Designing a nanobody against a Flavobacterium lipocalin-like protein

The target was a lipocalin-like domain-containing protein from Flavobacterium. Its modelled binding site combined a helical stretch with neighbouring loops and strands, mixing hydrophobic and charged side chains.

Target sequence: MKKTLLLLLFFAAQNNFCNAQQSIKKGEIEVTEKNVSKKWVLEDIINPEKTKEEIAELKDMLSYVWLKFNEDKTYSKDFIIVIDGTWTLDKDKKTINTTDKKGKDTWTIHSLTKDRITLSLNDSKQKVVLKAG

Starting binder, a 123-residue nanobody: QVQLQESGGGLVQPGGSLRLSCAASGDIFGILDMGWYRQAPGHQRELVAVKGYGGRTIYTESVKGRFTISRDNARKMVYLQMNSLKPEDTAVYYCNAYVIPSGGDIFDVDEYWGQGTQVTVSS

The two are predicted to dock like this:
């Protein structure tokens, strides 16, 4: 009875350490609803199929674009017009689902720091980097 | 399907004026930059003027003070008022737009061109 209990505590402790270390990379923070809940302003576009000149032009055209996630599960974006909706963070801690008048979208979180988030939309290979604003 | 349709080109004497129009139609959520390029025979296509959704405006140096770009976002129109026309302005003028189609988002920006309208300034 005592030896079996000690083994269970040992495995639980190791799993907790592994999970904590997997979530900590250089500058990255844990993906949680609180940490995602910010206004995010477009900073950069990553698309291997576009030239640096094309990316610079897109960034200039889209310089006013932002996303805002709120802790009350409301969400807004400015993308030509301001659109409001709702969002959830999936159990995988990598996927944001949004619902608004244009429909439903899935966003993949590739990176999160205190001041930057990297996202991709649906099945797109293009990524966007947004800065906390 | 997105289409750009130019109109307003023609023949004009030096010092005259023309007004070009371009209508965007089709499955459009929004239009970012919209503007005009031109191409004279034997030359590369060059920027004339661009009007961004938020009002950002760019002119090539040779047309500043003579040409005015304006935009009607509700009608999806861009206009080029060309005053004090010179023989050097003779070219095919192309409408250009960066469009987000219906159902699109910031990833779905595509570039579109009109078929062009001829502007001829007789010397």

All structures and binding outcomes here came from computation, not experiment. Residues are numbered sequentially along each chain, not by an antibody scheme. A script chose the mutations, and each variant was built on and compared with the running best, initially the starting nanobody.

1. Incorporating G to D at position 104 left predicted affinity about the same. The binder's G104, in CDR3, had only grazed the target's K102. An aspartate might pair with that lysine, but the variant had no reliable pose in which to check. The mutation was not kept.

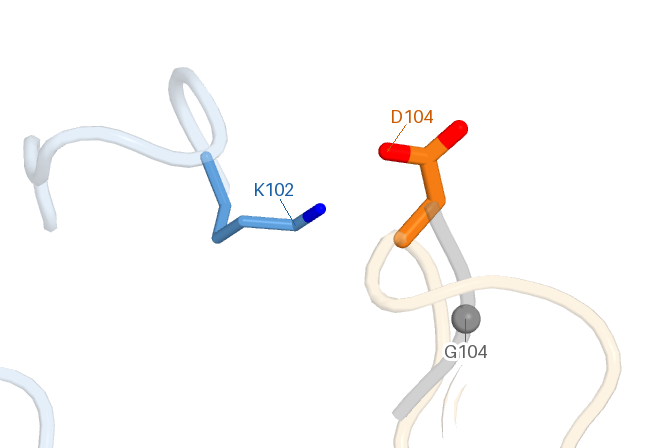
G104D near the target's K102, with the old side chain in gray, the new one in orange and target residues in blue. In every panel, a dashed line is a polar contact in that particular model; the text follows the consensus of the predictions, so the two can differ.

2. R to G at position 56 seemed to hurt predicted binding. In CDR2, R56 had packed against the target's D60 and formed a salt bridge with it. Glycine has no side chain to do either, which probably explained the loss, though the variant could not be placed with confidence. R56 stayed.

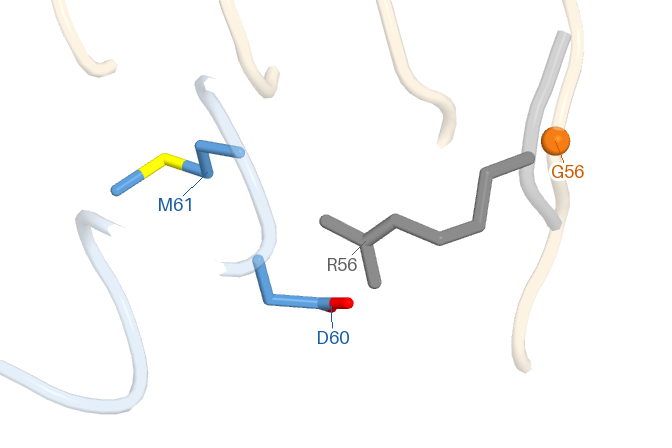
R56G overlaid on the earlier pose, with the target's D60 and M61.

3. With D to T at position 33 and Y to N at position 53, modelled binding deteriorated. The binder's D33, in CDR1, had rested on the target's M61, while Y53, in CDR2, had packed on the target's I80 and hydrogen-bonded to its backbone. Losing the ring was a plausible cost, but the new pose was uncertain and the two effects could not be separated. Neither mutation was kept.

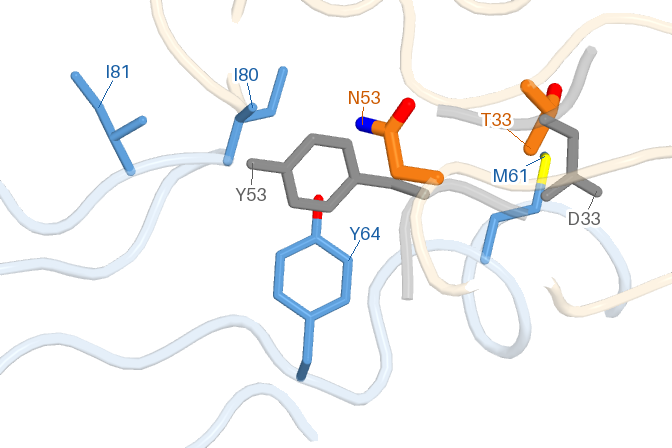
Y53N and D33T, with the target's M61, Y64, I80 and I81.

4. The variant with R to N at position 56 was predicted to bind worse and was set aside. Asparagine is polar, but too short and uncharged to reproduce arginine's salt bridge with the target's D60. No dependable pose emerged, but together with the glycine result this suggested that the position needed length, positive charge or both.

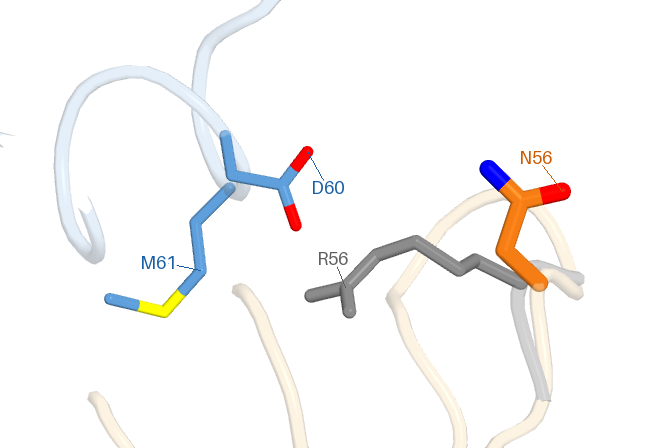
R56N overlaid on the earlier pose, beside the target's D60 and M61.

5. The predicted outcome of D to N at position 33 and I to Q at position 100 was an improvement. N33 still packed on the target's M61, and Q100, in CDR3, still lay against the target's F79 and I80. The binder's S102 also gained a backbone hydrogen bond to the target's K102. Removing a charge beside methionine may have helped, as may a small shift in CDR3, but neither mutation was tested alone. This pair became the running best.

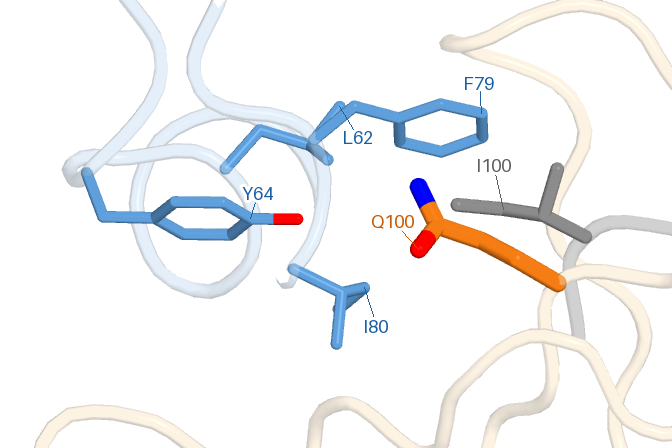
I100Q among the target's L62, Y64, F79 and I80.

6. Incorporating G to L at position 30 and I to L at position 106 reduced predicted affinity. The binder's G30 had just brushed the target's I80, and I106 had packed on the target's F79. Leucine could have crowded CDR1 or fitted the phenylalanine less well, but without a trustworthy pose both ideas remained guesses. The pair was dropped.

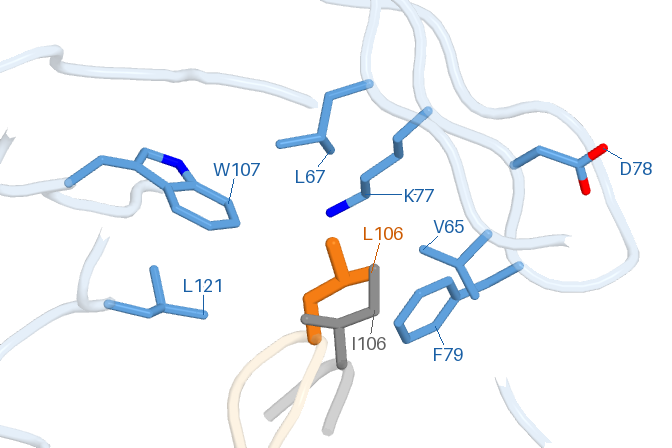
I106L, with the target's V65, K77, F79, W107 and L121.

7. G to T at position 104, with F to L at position 107, appeared to weaken modelled binding. The binder's F107 had packed on the target's V65, W107 and V128, whereas leucine reached only V128. T104 traded a glancing contact with the target's K102 for equally faint ones with its D105, L121 and N122. The binder also lost Q100's packing on I80 and S102's hydrogen bond. Thinner hydrophobic packing was a likely contributor, though neither mutation was isolated. Both were discarded.

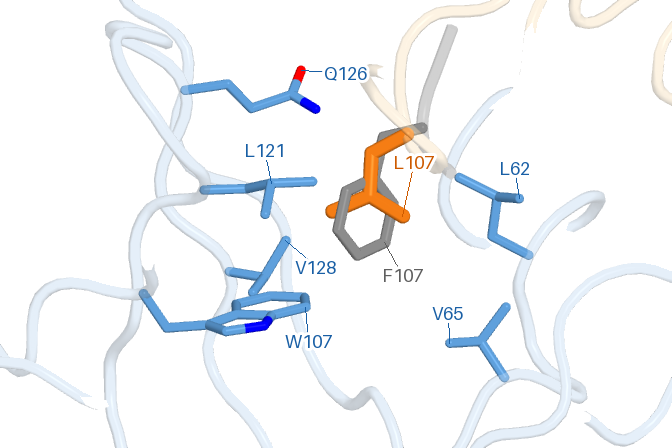
F107L facing the target's L62, V65, W107, L121, Q126 and V128.

8. After D to E at position 105 and I to H at position 106, predicted binding fell below the running best. The binder's D105 had packed on the target's L121, and I106 on its F79. Glutamate lengthens the acid, while histidine puts a polar ring where a hydrocarbon had been. Either could have disturbed the fit, and the model offered no firm pose to decide between them. Neither was retained.

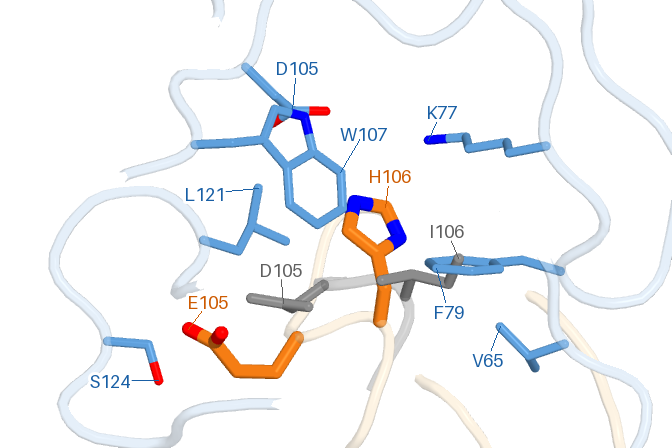
I106H and D105E, with the target's V65, F79, D105, W107 and L121.

9. The variant with G to Q at position 104 and V to F at position 109 was predicted to bind far worse. The binder's V109, in CDR3, had sat against L58 on the target's helix, while G104 had hardly met the target. Phenylalanine may have been too bulky for the valine's spot, but the pose was unreliable and glutamine could have contributed too. The running best stood.

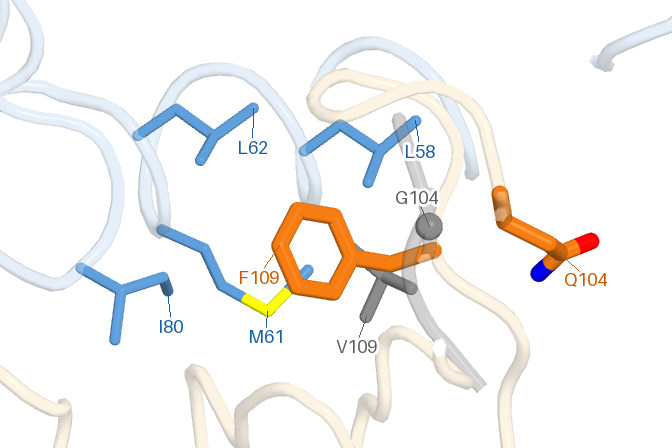
V109F and G104Q, with the target's L58, M61, L62 and I80.

10. The computed outcome of F to L at position 29 and G to L at position 104 was a loss. In CDR1, F29 had packed on the target's F79, I80 and K102, a spread that the smaller leucine might struggle to cover. L104 also added bulk where glycine had barely reached K102. With no convincing pose, the cause stayed open, and both mutations were left behind.

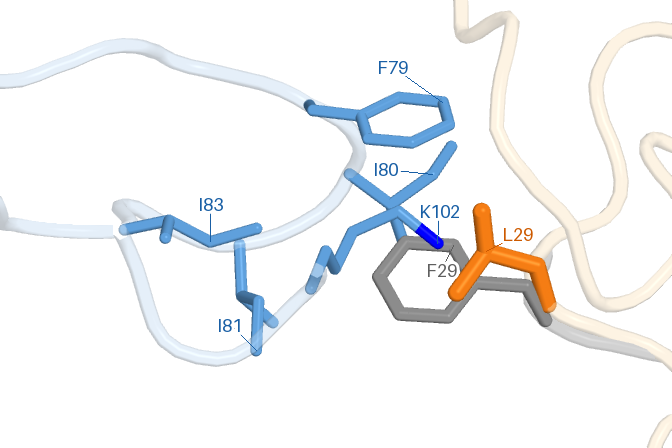
F29L overlaid on the earlier pose, with the target's F79, I80, I81, I83 and K102.

11. Incorporating Y to N at position 53, this time alone, lowered predicted affinity. Although the variant's placement was uncertain, the loss now traced to a single residue. Tyrosine had supplied both packing on the target's I80 and a hydrogen bond to its backbone. Asparagine can form hydrogen bonds too, but probably lacked the reach and flat surface to do both jobs. Y53 stayed.

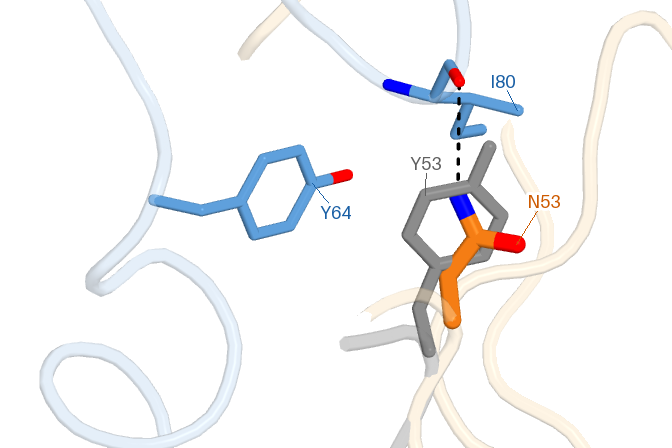
Y53N beside the target's Y64 and I80.

12. L to S at position 32, with I to V at position 106, looked harmful to predicted binding. The binder's L32, in CDR1, had packed on the target's M61, L62 and Y64, and I106 on its F79. Both replacements removed hydrophobic surface, a reasonable explanation for the decline, though no secure pose showed which mattered more. The pair was not adopted.

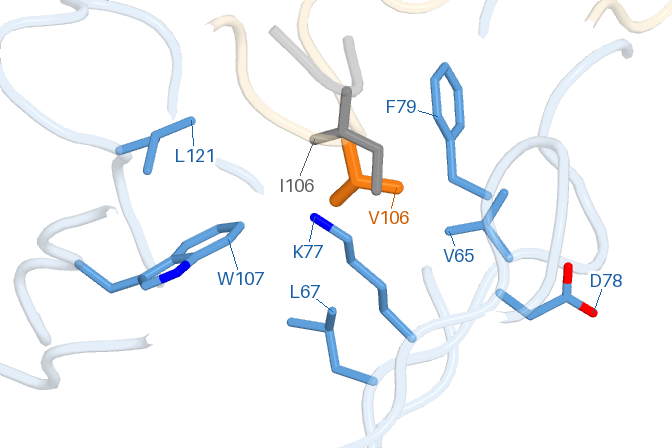
I106V, with the target's V65, K77, F79, W107 and L121.

13. With F to W at position 29, modelled binding improved greatly. W29 kept phenylalanine's contacts with the target's F79, I80 and K102, extended to I81 and I83, and added a hydrogen bond to the backbone of F79. Tryptophan's larger ring system and its NH donor seemed well suited to this hydrophobic loop with an accessible backbone. Elsewhere, the binder's Q100 gave up packing on I80 and gained a hydrogen bond to the target's Y64, while I106 picked up the target's V65. W29 joined the running best.

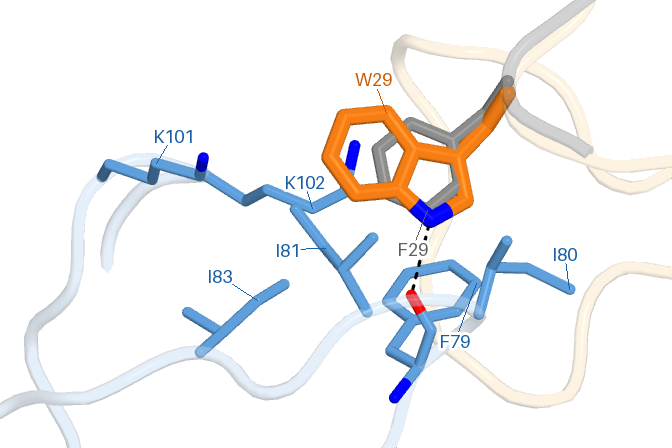
F29W against the target's F79, I80, I81, I83, K101 and K102.

14. The variant with L to I at position 32 and F to I at position 107 was predicted to bind much more weakly. The binder's F107 had by now been touching the target's L42, L62, W107, L121 and V128, and L32 its M61, L62 and Y64. Isoleucine is hydrophobic too, but it branches closer to the backbone and has no ring, so shape probably mattered at one or both sites. No pose could be trusted, and the pair was dropped.

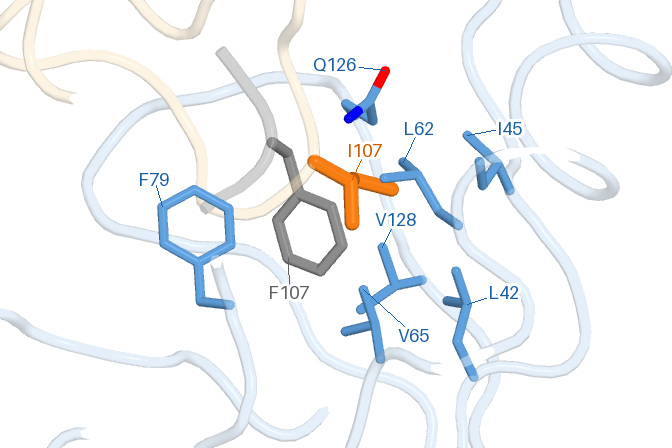
F107I, with the target's L42, L62, V65, F79, Q126 and V128.

15. The predicted outcome of Y to K at position 98 was essentially no change. In CDR3, Y98 had hydrogen-bonded to the target's E57 and packed on E57 and M61. Lysine formed a salt bridge with E57 and kept the M61 contact. The charge pair may simply have offset the lost ring, and the running best remained as it was.

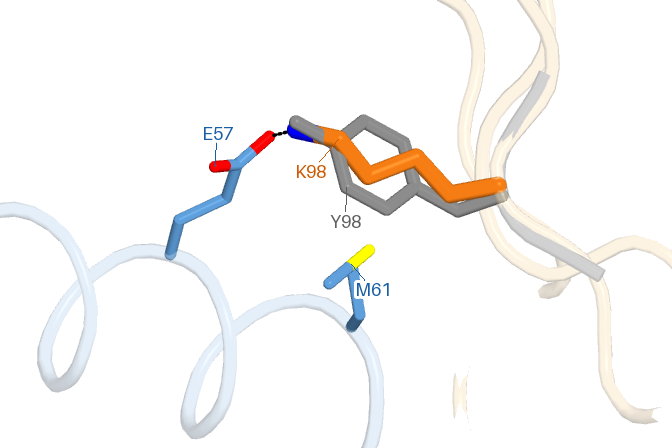
Y98K beside the target's E57 and M61.

16. Incorporating Y to K at position 98 together with P to L at position 101 raised predicted affinity. K98 again formed a salt bridge with the target's E57 and packed on E57 and M61. The binder's P101 had skimmed the target's K102, and L101 made no consistent contact. Elsewhere, the binder's F107 gained packing on the target's V65, and its D105 hydrogen-bonded to the target's N122, despite also nearing the like charge of the target's D105. Since K98 alone had been neutral, the gain pointed to L101, at least in this pairing, perhaps because removing proline let CDR3 settle differently. Both mutations were carried forward.

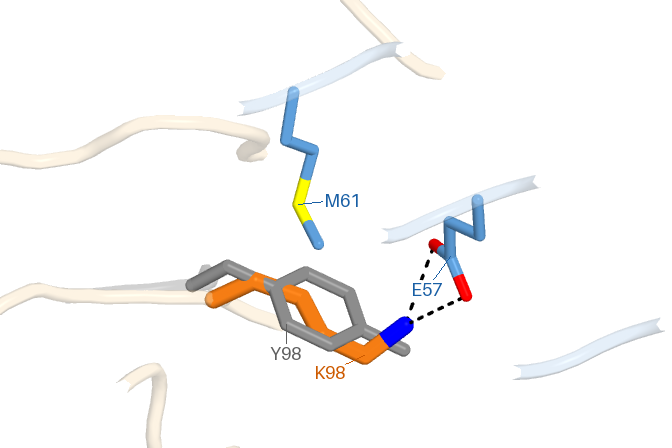
Y98K with the target's E57 and M61.

17. G to R at position 52 seemed to hurt predicted binding severely. G52, in CDR2, had made no lasting target contact. R52 formed a salt bridge and a backbone hydrogen bond with the target's D60, but the binder's R56 lost its own bridge to that residue, and W29 lost its packing on the target's I80 and I81. The binder's D105 gained hydrogen bonds to the target's S124 and Q126, and I106 reached its L121, evidently without making up the difference. The new arginine apparently competed with R56 and shifted the interface, and it was not kept.

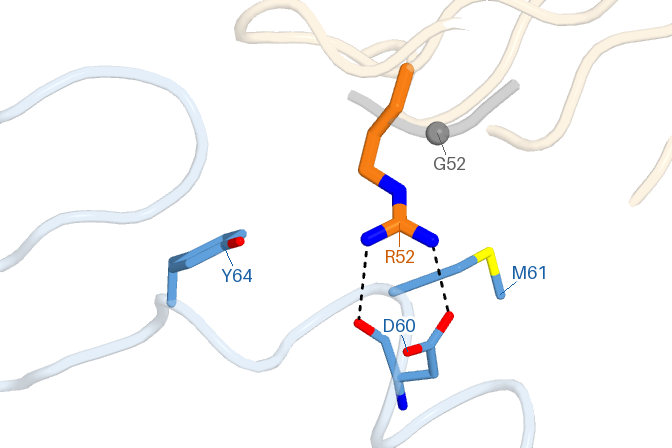
G52R near the target's D60, M61 and Y64.

The best design overall came from variant 16 and carried F29W, D33N, Y98K, I100Q and P101L. It was predicted to bind far better than the starting nanobody, with a confidently modelled interface.

Final sequence: QVQLQESGGGLVQPGGSLRLSCAASGDIWGILNMGWYRQAPGHQRELVAVKGYGGRTIYTESVKGRFTISRDNARKMVYLQMNSLKPEDTAVYYCNAKVQLSGGDIFDVDEYWGQGTQVTVSS

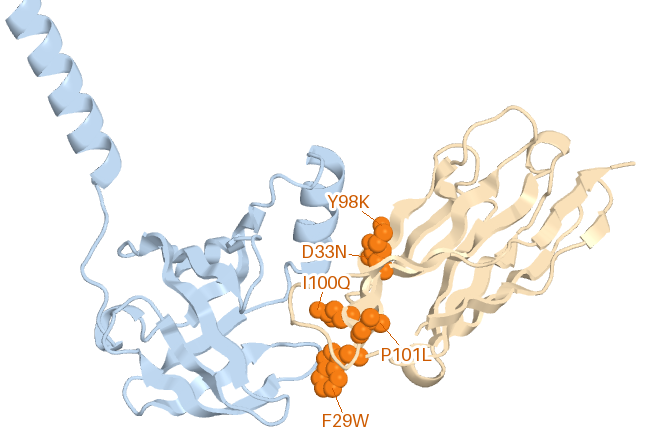
The final complex, with the target in pale blue, the binder in pale orange and side chains that differ from the start as orange spheres.

For this target, the predictions favored aromatic side chains on both sides of the loop around its F79 and I80. Tryptophan at binder position 29 and tyrosine at 53 each combined packing with a hydrogen bond to the target's backbone. The hydrophobic surface running from the target's L58, M61 and L62 to V65, F79, W107 and V128 was covered by the binder's L32, I106, F107 and V109. Every variant that altered one of these four fared worse, though always with two mutations present.

At the helix's acidic residues, the predictions favored arginine at binder position 56 for the target's D60, and either tyrosine or lysine at 98 for its E57. The neutral amides N33 and Q100 helped as a pair, and leucine was preferred to proline at 101 alongside K98. Larger residues at 104 brought no predicted benefit. The clearest things to avoid were trading R56 for a short, neutral residue, replacing Y53 with asparagine, and adding an arginine at 52, where new polar contacts came at the expense of established ones.